# Designing an antibody Fv against a DUF3889 domain-containing protein from Bacillota

Target sequence: MLHMFNDVITFPPMKQGRTLVKTYNTYPNAIKQVSASLAGIDYGFSEEQGMFFRSETEVSSTVLTPYQFQISVTFGFRSRQFDKPTDAHIKYNVIAEFR

Starting design, numbered sequentially along each chain: VH: QVQLVQSGAEVKKTGSSVKVSCKASGYDFDDHAIHWVRQAPGQALEWMGHFDLVEDKTKYNDKFKGRVTLTVDRSMSTAYMELSSLRSEDTAMYYCKTHILRDAYWGQGTMVTVSS VL: DIVMTQSPDSLAVSLGERATINCKSSQSLYDKNNLFTKLTWYQQKPGQPPKLLIYWVSRRASGVPDRFSGSGSGTDFTLTISSLQAEDVAVYYCQNYHDYTVTFGQGTKVEIK

A model of the two together, with the target as the first chain:
């Protein structure tokens, strides 16, 4: 059985990239496999913060137990002049297959 | 075709034990849990516990924890529920069930009658 | 342990009319992400094992007619039969899966009239 859904992870303002996670429980359905993909990015800078020259967004999935999986999102960027990004909203799609 | 076929009806005396079997077919027995649920005549469904073949673990309803033992025989794709120290209030229909994909499959039920 | 309480205990509904069954849990069935609330509905006709109707609050099981729908969140859940048919006369149970345990509601008997 396939189950498809969307979710979001929100990163607070920060100077450095970091990884945030969400954990899902699927009991009584045992997990066969899970995949996740990036669906959208919403972030920005104030006019004072200027430009950035590199950003990183990565979405991945991990099966932790037969009934739990985790979505990991790494988000960050580098700027020459400012290190304070806004909140970032990272949307992802999940496809979970059950046994 | 997914099937759970249970052993036949039992008549037991108070203080004795009963062991009900549940033979599974039509699916991968090792990929799902087997739950045991009972229903006294005219009463609600009552969960007794499960044997999770995926994690090889059991979980019991605290009401029954001292008296219920759940086991499996993987080679025969069969689950067993043993209830000890039987009382008259243990008279009920006993079901095994499993959840596969978008469905739940139930055994036909095993009537256990407990008399003095 | 979680207690599941259904209301009403019995319900008489005319053919073709809406039947509404409520299920309340003693504590929130909230998943941190709200995506995998393990609230389940069963139908049981006399002399038969229960039949799965709804899983994960609102997902219909295979072969379940569109007139059956589930809704709710947190502690309050509802099974709705939009247009009652004669074959829908049965006892309906809500069930949760919480912390690898299972609890059933006490049942709601649905009758015609």
């Amino acid at each position: 059985m396939l189950h498809m859904f969307n979710d979001v992870i929100t990163f607070p303002p920060m100077k450095q990239g970091r990884t945030l996670v969400k954990t899902y429980n699927t009991y009584p359905n045992a997990i066969k496999q899970v995949s996740a993909s990036l669906a959208g990015i919403d972030y920005g800078f104030s006019e004072e913060q200027g430009m950035f020259f590199r950003s990183e967004t990565e979405v991945s999935s991990t099966v932790l137990t037969p009934y739990q999986f985790q979505i990991s999102v790494t988000f960050g960027f580098r700027s020459r002049q400012f290190d304070k990004p806004t909140d970032a909203h990272i949307k992802y799609n999940v496809i979970a297959e059950f046994r | 075709q997914v099937q759970l076929v249970q052993s036949g009806a039992e008549v037991k005396k108070t203080g004795s034990s009963v062991k009900v079997s549940c033979k599974a077919s039509g699916y991968d027995f090792d990929d799902h849990a087997i739950h045991w649920v009972r229903q006294a005549p005219g009463q609600a469904l009552e969960w007794m516990g499960h044997f999770d073949l995926v994690e090889d673990k059991t979980k019991y309803n605290d009401k029954f924890k001292g008296r219920v033992t759940l086991t499996v025989d993987r080679s025969m794709s069969t689950a067993y529920m043993e209830l000890s120290s039987l009382r008259s209030e243990d008279t009920a229909m006993y079901y095994c069930k499993t959840h596969i994909l978008r469905d739940a499959y139930w055994g036909q039920g095993t009537m256990v009658t407990v008399s003095s | 342990d979680i207690v599941m309480t259904q209301s009403p205990d019995s319900l008489a509904v005319s053919l073709g009319e809406r039947a509404t069954i409520n299920c309340k849990s003693s504590q929130s069935l909230y998943d941190k992400n709200n995506l995998f609330t393990k609230l389940t509905w069963y139908q049981q006709k006399p002399g038969q094992p229960p039949k799965l109707l709804i899983y994960w609050v609102s997902r219909r099981a295979s072969g379940v007619p569109d007139r059956f729908s589930g809704s709710g969140s947190g502690t309050d859940f509802t099974l709705t039969i939009s247009s009652l048919q004669a074959e829908d006369v049965a006892v309906y149970y809500c069930q949760n899966y919480h912390d690898y345990t299972v609890t059933f509601g006490q049942g709601t008997k649905v009758e015609i009239k």

The structures and binding effects here all come from computation, and experiments might show something different.

## CDR-H3 and the light-chain loops

Our first mutant combines heavy-chain H99G with light-chain N33D and R59K, and it is predicted to bind about as well as the start. Neither version settles convincingly on the target, so we have no contacts to compare. The start remains the working design.

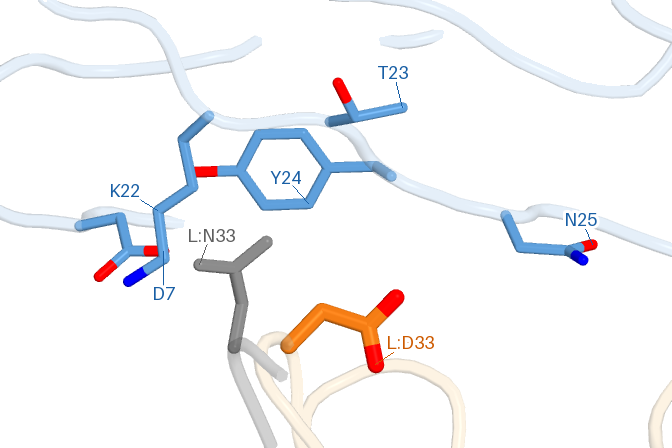
Light-chain N33D near target Asp7 and Lys22 through Asn25, with the old side chain gray, the new one orange and target residues blue. Only one of the repeated predictions is pictured each time, with dashes for its possible hydrogen bonds; the discussion ignores those that don't recur across predictions.

Next comes heavy-chain I100Q, in CDR-H3, and this is a large predicted gain. The Fv now adopts a credible pose, yet Gln100 only brushes target Asn29, so its contacts don't explain the effect. Perhaps a polar side chain suits the loop's shape or exposure better than isoleucine does. This mutant becomes the working design.

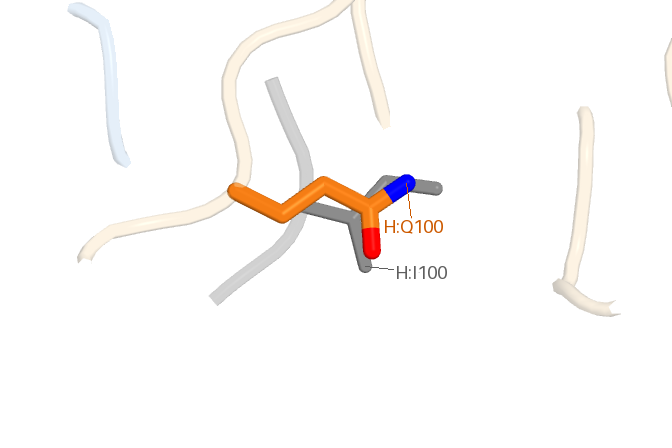
Heavy-chain I100Q, with no target residue near enough to be drawn.

## The loops facing the target's aromatic residues and Arg99

Heavy-chain D52Q and E55Q, together with light-chain F36Y, are predicted to diminish binding sharply. In the working design, heavy-chain Asp52 hydrogen-bonds to target Tyr67, and Glu55 lies against that ring and Pro66. Light-chain Phe36 rests on target Phe5, Tyr24 and Thr26. The mutant has no reliable pose, and we can't tell which edit is responsible.

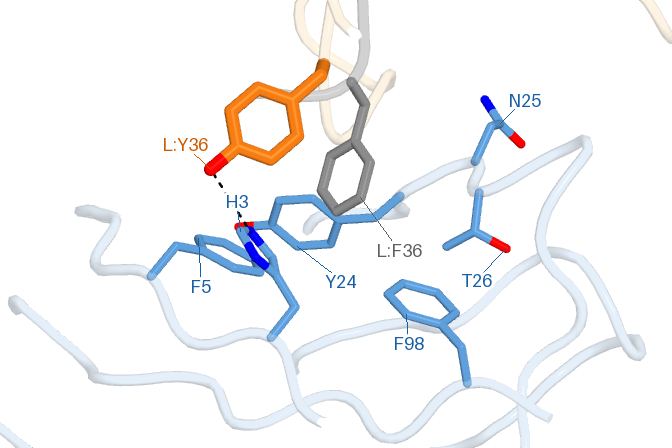
Light-chain F36Y among target His3, Phe5, Tyr24, Thr26 and Phe98.

Now take heavy-chain H99P with light-chain W56K and R59I. This mutant is expected to be a weaker binder. Heavy-chain Pro99 sits against target Pro28, as the histidine did. In CDR-L2, however, Trp56 covered target His3 and Phe98, and Lys56 finds no lasting contact, while Ile59 loses the arginine's faint touch on His3. CDR-L1 also shifts, forming backbone hydrogen bonds with target Asn25. Losing the broad tryptophan ring is a plausible cause, though it is not tested alone.

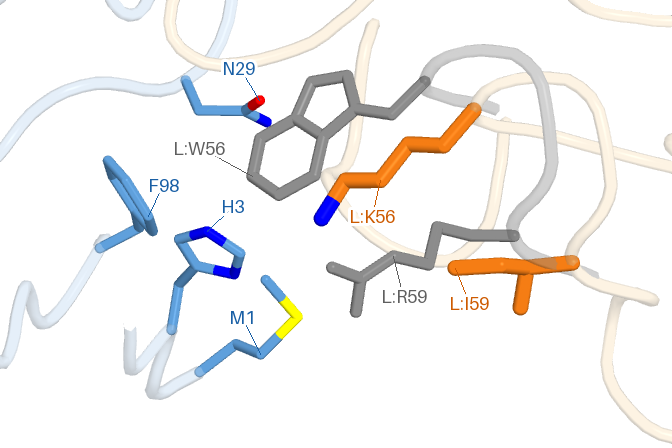
Light-chain W56K and R59I beside target Met1, His3, Asn29 and Phe98.

Heavy-chain D31R, by itself, brings a large predicted loss. Asp31, in CDR-H1, forms a salt bridge with target Arg99. The edit puts a positive charge opposite another positive charge, and the likely repulsion would explain why the pose becomes uncertain.

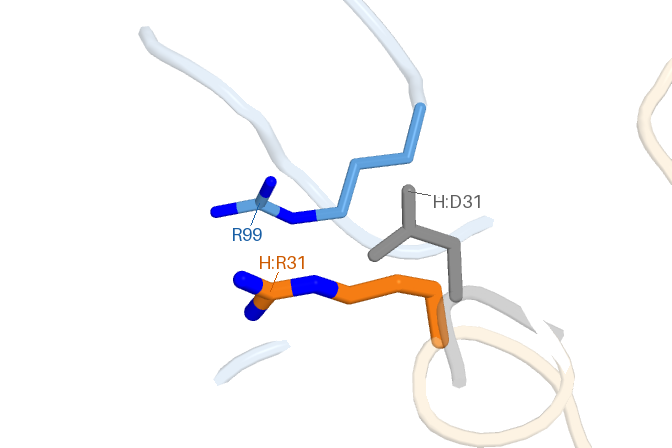
Heavy-chain D31R opposite target Arg99.

With heavy-chain D31N and D52T plus light-chain Y100R, the Fv is predicted to bind far worse. Asparagine lacks the charge for the bridge to target Arg99, threonine replaces the aspartate bonded to target Tyr67, and arginine replaces a CDR-L3 ring that lay against target Tyr27 and Tyr67. No dependable pose remains, and any of these changes could contribute.

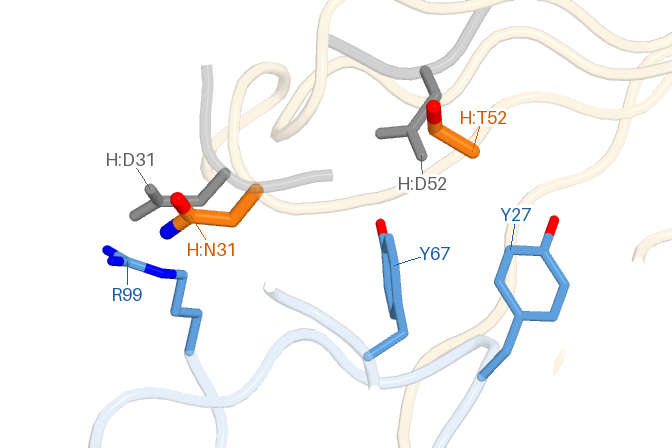
Heavy-chain D31N and D52T near target Tyr27, Tyr67 and Arg99.

What about light-chain N33D alone? Predicted binding is essentially unchanged. Asn33 grazes target Asn6 and Asp7, and the new aspartate sits near the like charge of Asp7. Meanwhile, heavy-chain Leu101 picks up target Phe98. These effects may cancel or may both be minor, and we keep the working design.

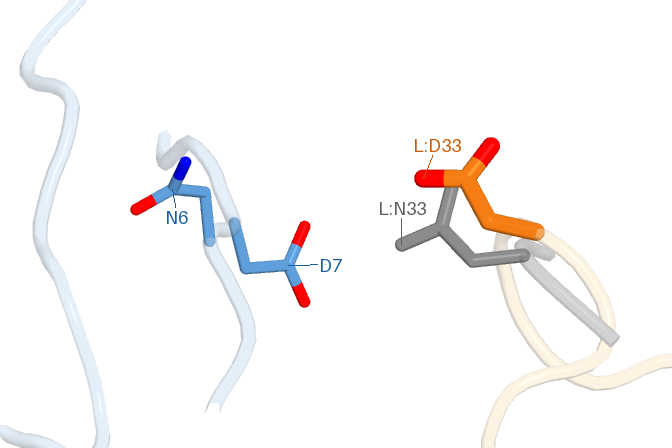
Light-chain N33D next to target Asn6 and Asp7.

Pairing heavy-chain D31A with light-chain Y100N is expected to hurt badly. Alanine cannot form a salt bridge with target Arg99, and asparagine offers little surface to target Tyr27 and Tyr67. Again the Fv has no trustworthy placement, and we can't divide the effect between the edits.

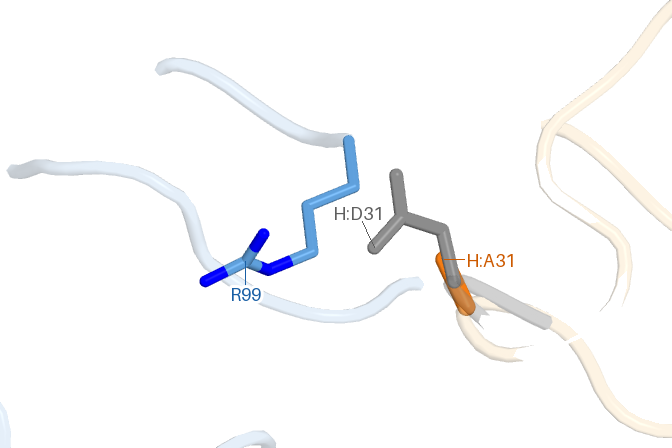
Heavy-chain D31A facing target Arg99.

## Around the target's two ends and its Tyr24 strand

Heavy-chain L101E is predicted to diminish binding. Leu101 lies against target Met1 and Asn29, and its backbone hydrogen-bonds to Asn29. Glu101 keeps Met1 and reaches Phe98, but lets go of Asn29. Farther away, heavy-chain His35 loses its hydrogen bond to target Tyr27, and CDR-L1 shifts. A carboxylate is probably a poor match for methionine and phenylalanine, which offer no compensation for the water it must shed.

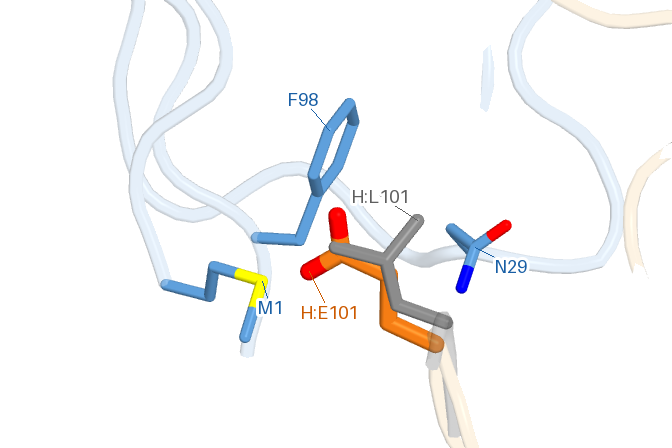
Heavy-chain L101E among target Met1, Asn29 and Phe98.

The following mutant carries heavy-chain D31Q with light-chain F36Y and R59N, and is predicted to bind worse. Heavy-chain Gln31 still reaches target Arg99, but through a hydrogen bond in place of the salt bridge. Light-chain Tyr36 leaves the phenylalanine's neighbors to hydrogen-bond with target His3, Asn59 makes no consistent contact, and Trp56 loses target Phe98. Every mutant lacking heavy-chain Asp31 has been a predicted loss, which suggests that its charge matters, although only the arginine is tried alone.

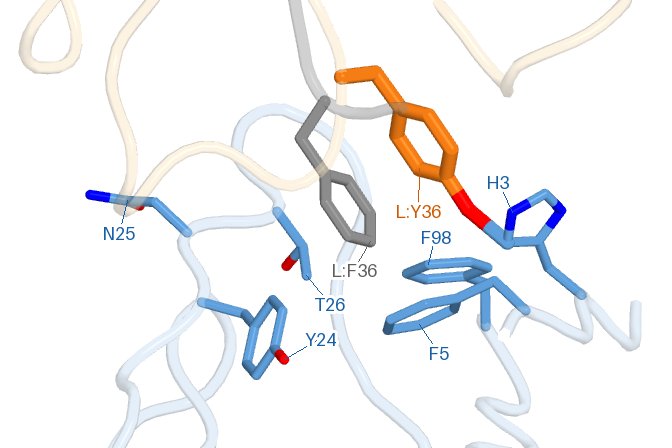
Light-chain F36Y with target His3, Phe5, Tyr24 and Thr26 around it.

Light-chain N33D, L35V and R59N together are predicted to boost binding. Asp33 now rests against target Tyr24, away from Asp7. The smaller Val35 keeps target Phe5 while releasing His3, which light-chain Phe36 picks up, and Asn59 just skims His3. In the heavy chain, Leu101 gains target Phe98 and Arg102 hydrogen-bonds to the backbone of target Leu2. The loops seem to have reseated, and no single edit can take the credit. All three go into the working design.

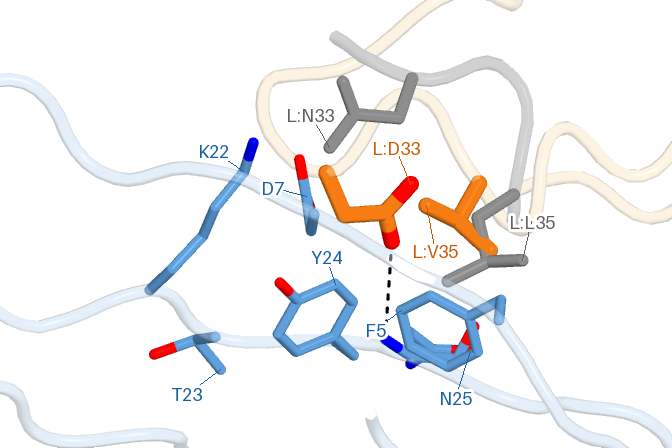
Light-chain N33D and L35V near target Phe5, Asp7 and Tyr24, with the old binder laid onto the new pose.

Heavy-chain D52E is expected to be a weaker binder. Glutamate preserves both the hydrogen bond and the packing with target Tyr67, and the only contact lost is between neighboring heavy-chain Val54 and target Ala30. Holding that bond with a longer side chain may nudge CDR-H2, but the contacts explain little.

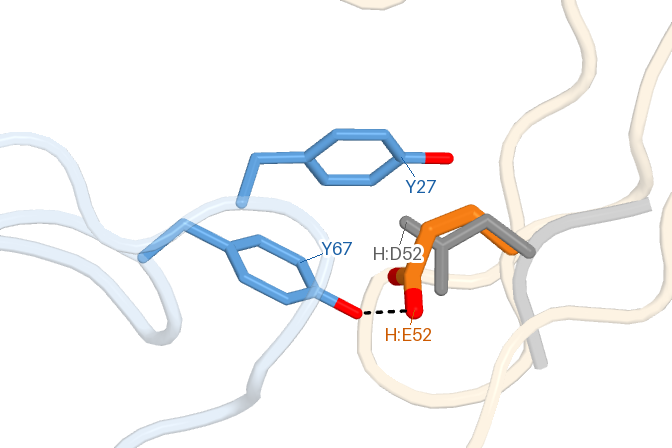
Heavy-chain D52E beside target Tyr27 and Tyr67.

For heavy-chain H32P with L101M, the predicted loss is large. His32 has only a glancing contact with target Met1 and Arg99, whereas Leu101 nestles among target Met1, Asn29 and Phe98. Proline could distort CDR-H1 right beside the Asp31 salt bridge, or flexible methionine could fit less well than leucine. Without a believable pose, both remain guesses.

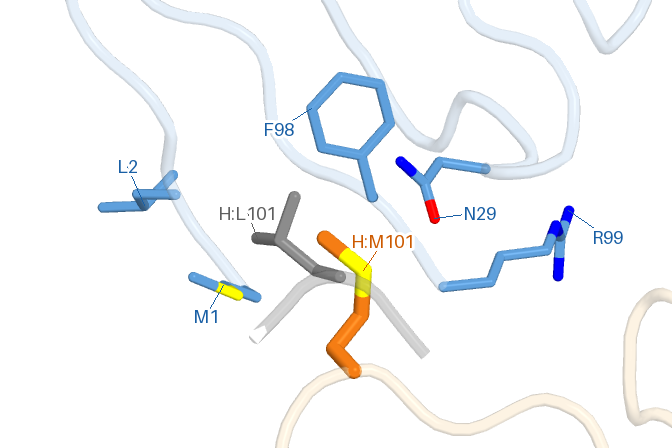
Heavy-chain L101M near target Met1, Asn29, Phe98 and Arg99.

Heavy-chain V54D plus light-chain F36I is expected to be a much weaker binder. Heavy-chain Val54 sits on target Ala30 and Pro66, a nonpolar spot that seems ill suited to aspartate. Light-chain Phe36 spreads across target His3, Phe5, Tyr24 through Thr26, and Phe69, where isoleucine would present a different shape. The mutant's placement is unresolved, so neither edit can be singled out.

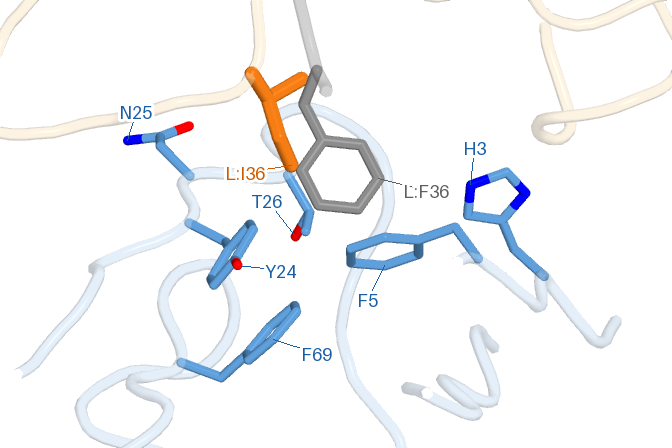
Light-chain F36I among target His3, Phe5, Tyr24, Thr26 and Phe69.

## The surface around target Asn25 and Tyr27

Light-chain Y100N, on its own this time, is predicted to bind worse. Tyr100 leans on target Tyr27, while the shorter asparagine makes no stable contact. The aromatic surface appears to be useful here, consistent with the predicted losses in both earlier mutants that removed it.

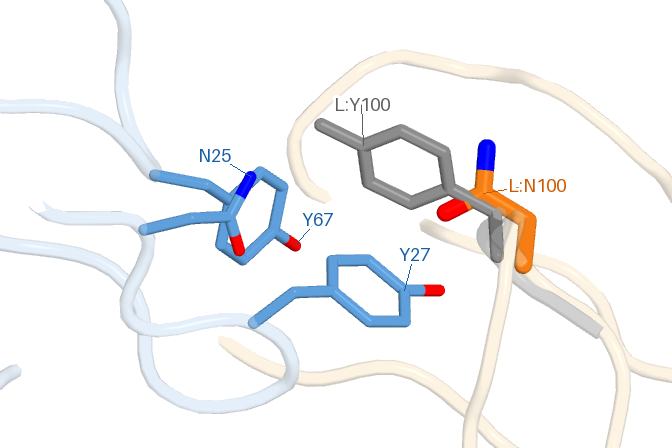
Light-chain Y100N near target Asn25, Tyr27 and Tyr67.

Light-chain K38L is expected to hurt. Lys38 hydrogen-bonds to both the backbone and the side chain of target Asn25, and lies along Tyr27. Leucine cannot make those bonds and only grazes target Thr26, Tyr27 and Pro28. Heavy-chain His35 and His50 gain packing on Tyr27, but apparently not enough to replace the lysine's polar anchor.

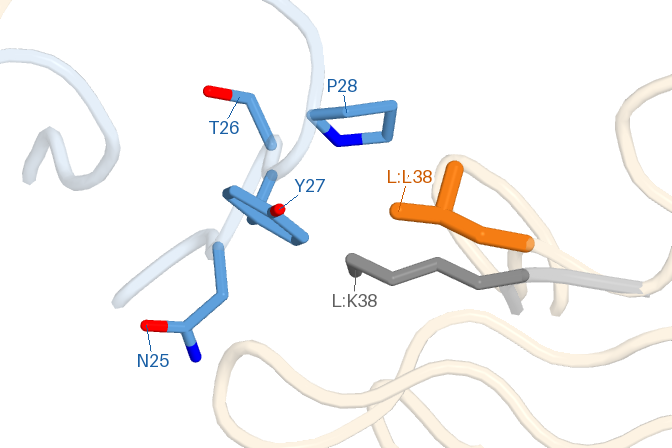
Light-chain K38L beside target Asn25, Thr26, Tyr27 and Pro28.

Light-chain F36L is expected to help. Leucine touches less than the phenylalanine did, keeping only target Tyr24 and Thr26, and light-chain Val35 and Trp56 each give up a contact. In exchange, light-chain Asn34 hydrogen-bonds to the backbone of target Asn25, and heavy-chain His35 and His50 close onto target Tyr27. The smaller side chain may let the surrounding loops settle better, so a residue's own contacts can be a poor guide to its value. We carry this edit forward.

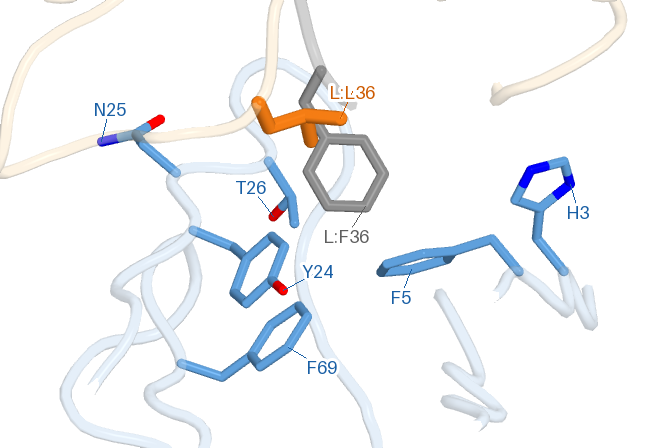
Light-chain F36L among target His3, Phe5, Tyr24, Asn25 and Thr26.

Heavy-chain A33V with D52M is predicted to bind better. Ala33 had no persistent contact, while Val33 reaches target Tyr27, Pro28 and Tyr67. Met52 gives up the aspartate's hydrogen bond to Tyr67 and lies against both tyrosines. Elsewhere in the heavy chain, His35 loses its hydrogen bond to Tyr27, Val54 trades target Ala30 for Arg99, and Leu101 loses its packing on target Asn29. Nonpolar packing against these rings seems to outweigh the lost bonds, though the credit belongs to the pair. Both edits join the working design.

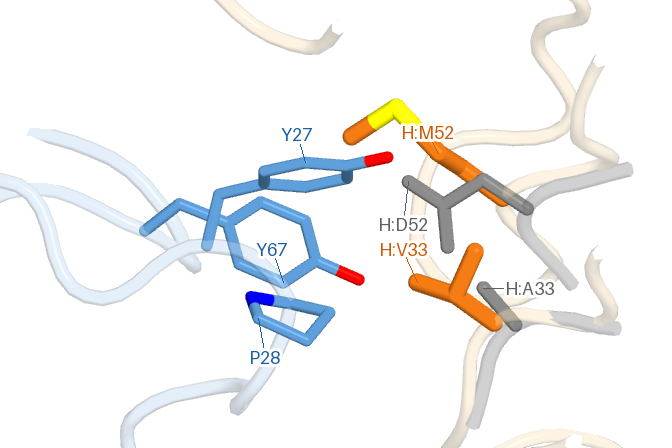
Heavy-chain A33V and D52M against target Tyr27, Pro28 and Tyr67.

## What the target asks of a binder

That last mutant is the best design overall. It carries heavy-chain A33V, D52M and I100Q with light-chain N33D, L35V, F36L and R59N. Its interface is modelled with confidence, and it is predicted to bind far better than the start.

Final design: VH: QVQLVQSGAEVKKTGSSVKVSCKASGYDFDDHVIHWVRQAPGQALEWMGHFMLVEDKTKYNDKFKGRVTLTVDRSMSTAYMELSSLRSEDTAMYYCKTHQLRDAYWGQGTMVTVSS VL: DIVMTQSPDSLAVSLGERATINCKSSQSLYDKDNVLTKLTWYQQKPGQPPKLLIYWVSNRASGVPDRFSGSGSGTDFTLTISSLQAEDVAVYYCQNYHDYTVTFGQGTKVEIK

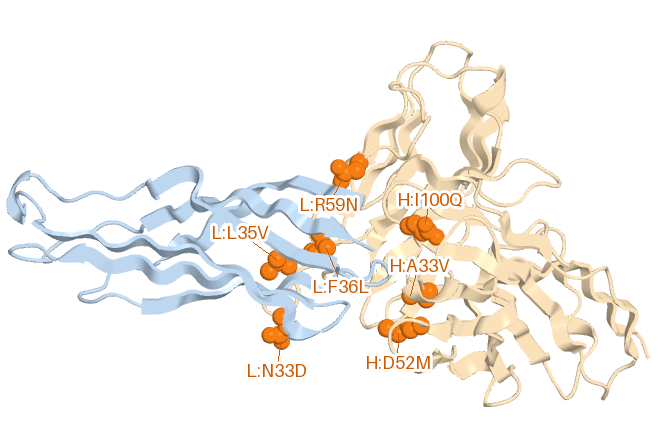
The whole final complex, with the target pale blue, the binder pale orange and the side chains that differ from the start as orange spheres.

The predictions favor nonpolar and aromatic cover for target Tyr27, Pro28 and Tyr67, supplied by heavy-chain Val33 and Met52 and light-chain Tyr100, with heavy-chain His50 hydrogen-bonding to Tyr27. Target Met1, His3, Phe5 and Phe98 appear to want similar partners, here heavy-chain Leu101 and light-chain Trp56.

Polar anchors flank that packing: an acid at heavy-chain 31 for target Arg99, and a hydrogen-bonding lysine at light-chain 38 for target Asn25. The predictions also prefer glutamine to isoleucine at heavy-chain 100, and leucine to phenylalanine at light-chain 36, probably for how they let the loops sit.

They argue against a positive charge facing target Arg99, an acid at heavy-chain 101, lengthening the acid at heavy-chain 52, and removing either the ring at light-chain 100 or the hydrogen bonds at light-chain 38. On evidence from combined edits only, they also discourage putting charges at heavy-chain 54 and light-chain 56, or proline at heavy-chain 32.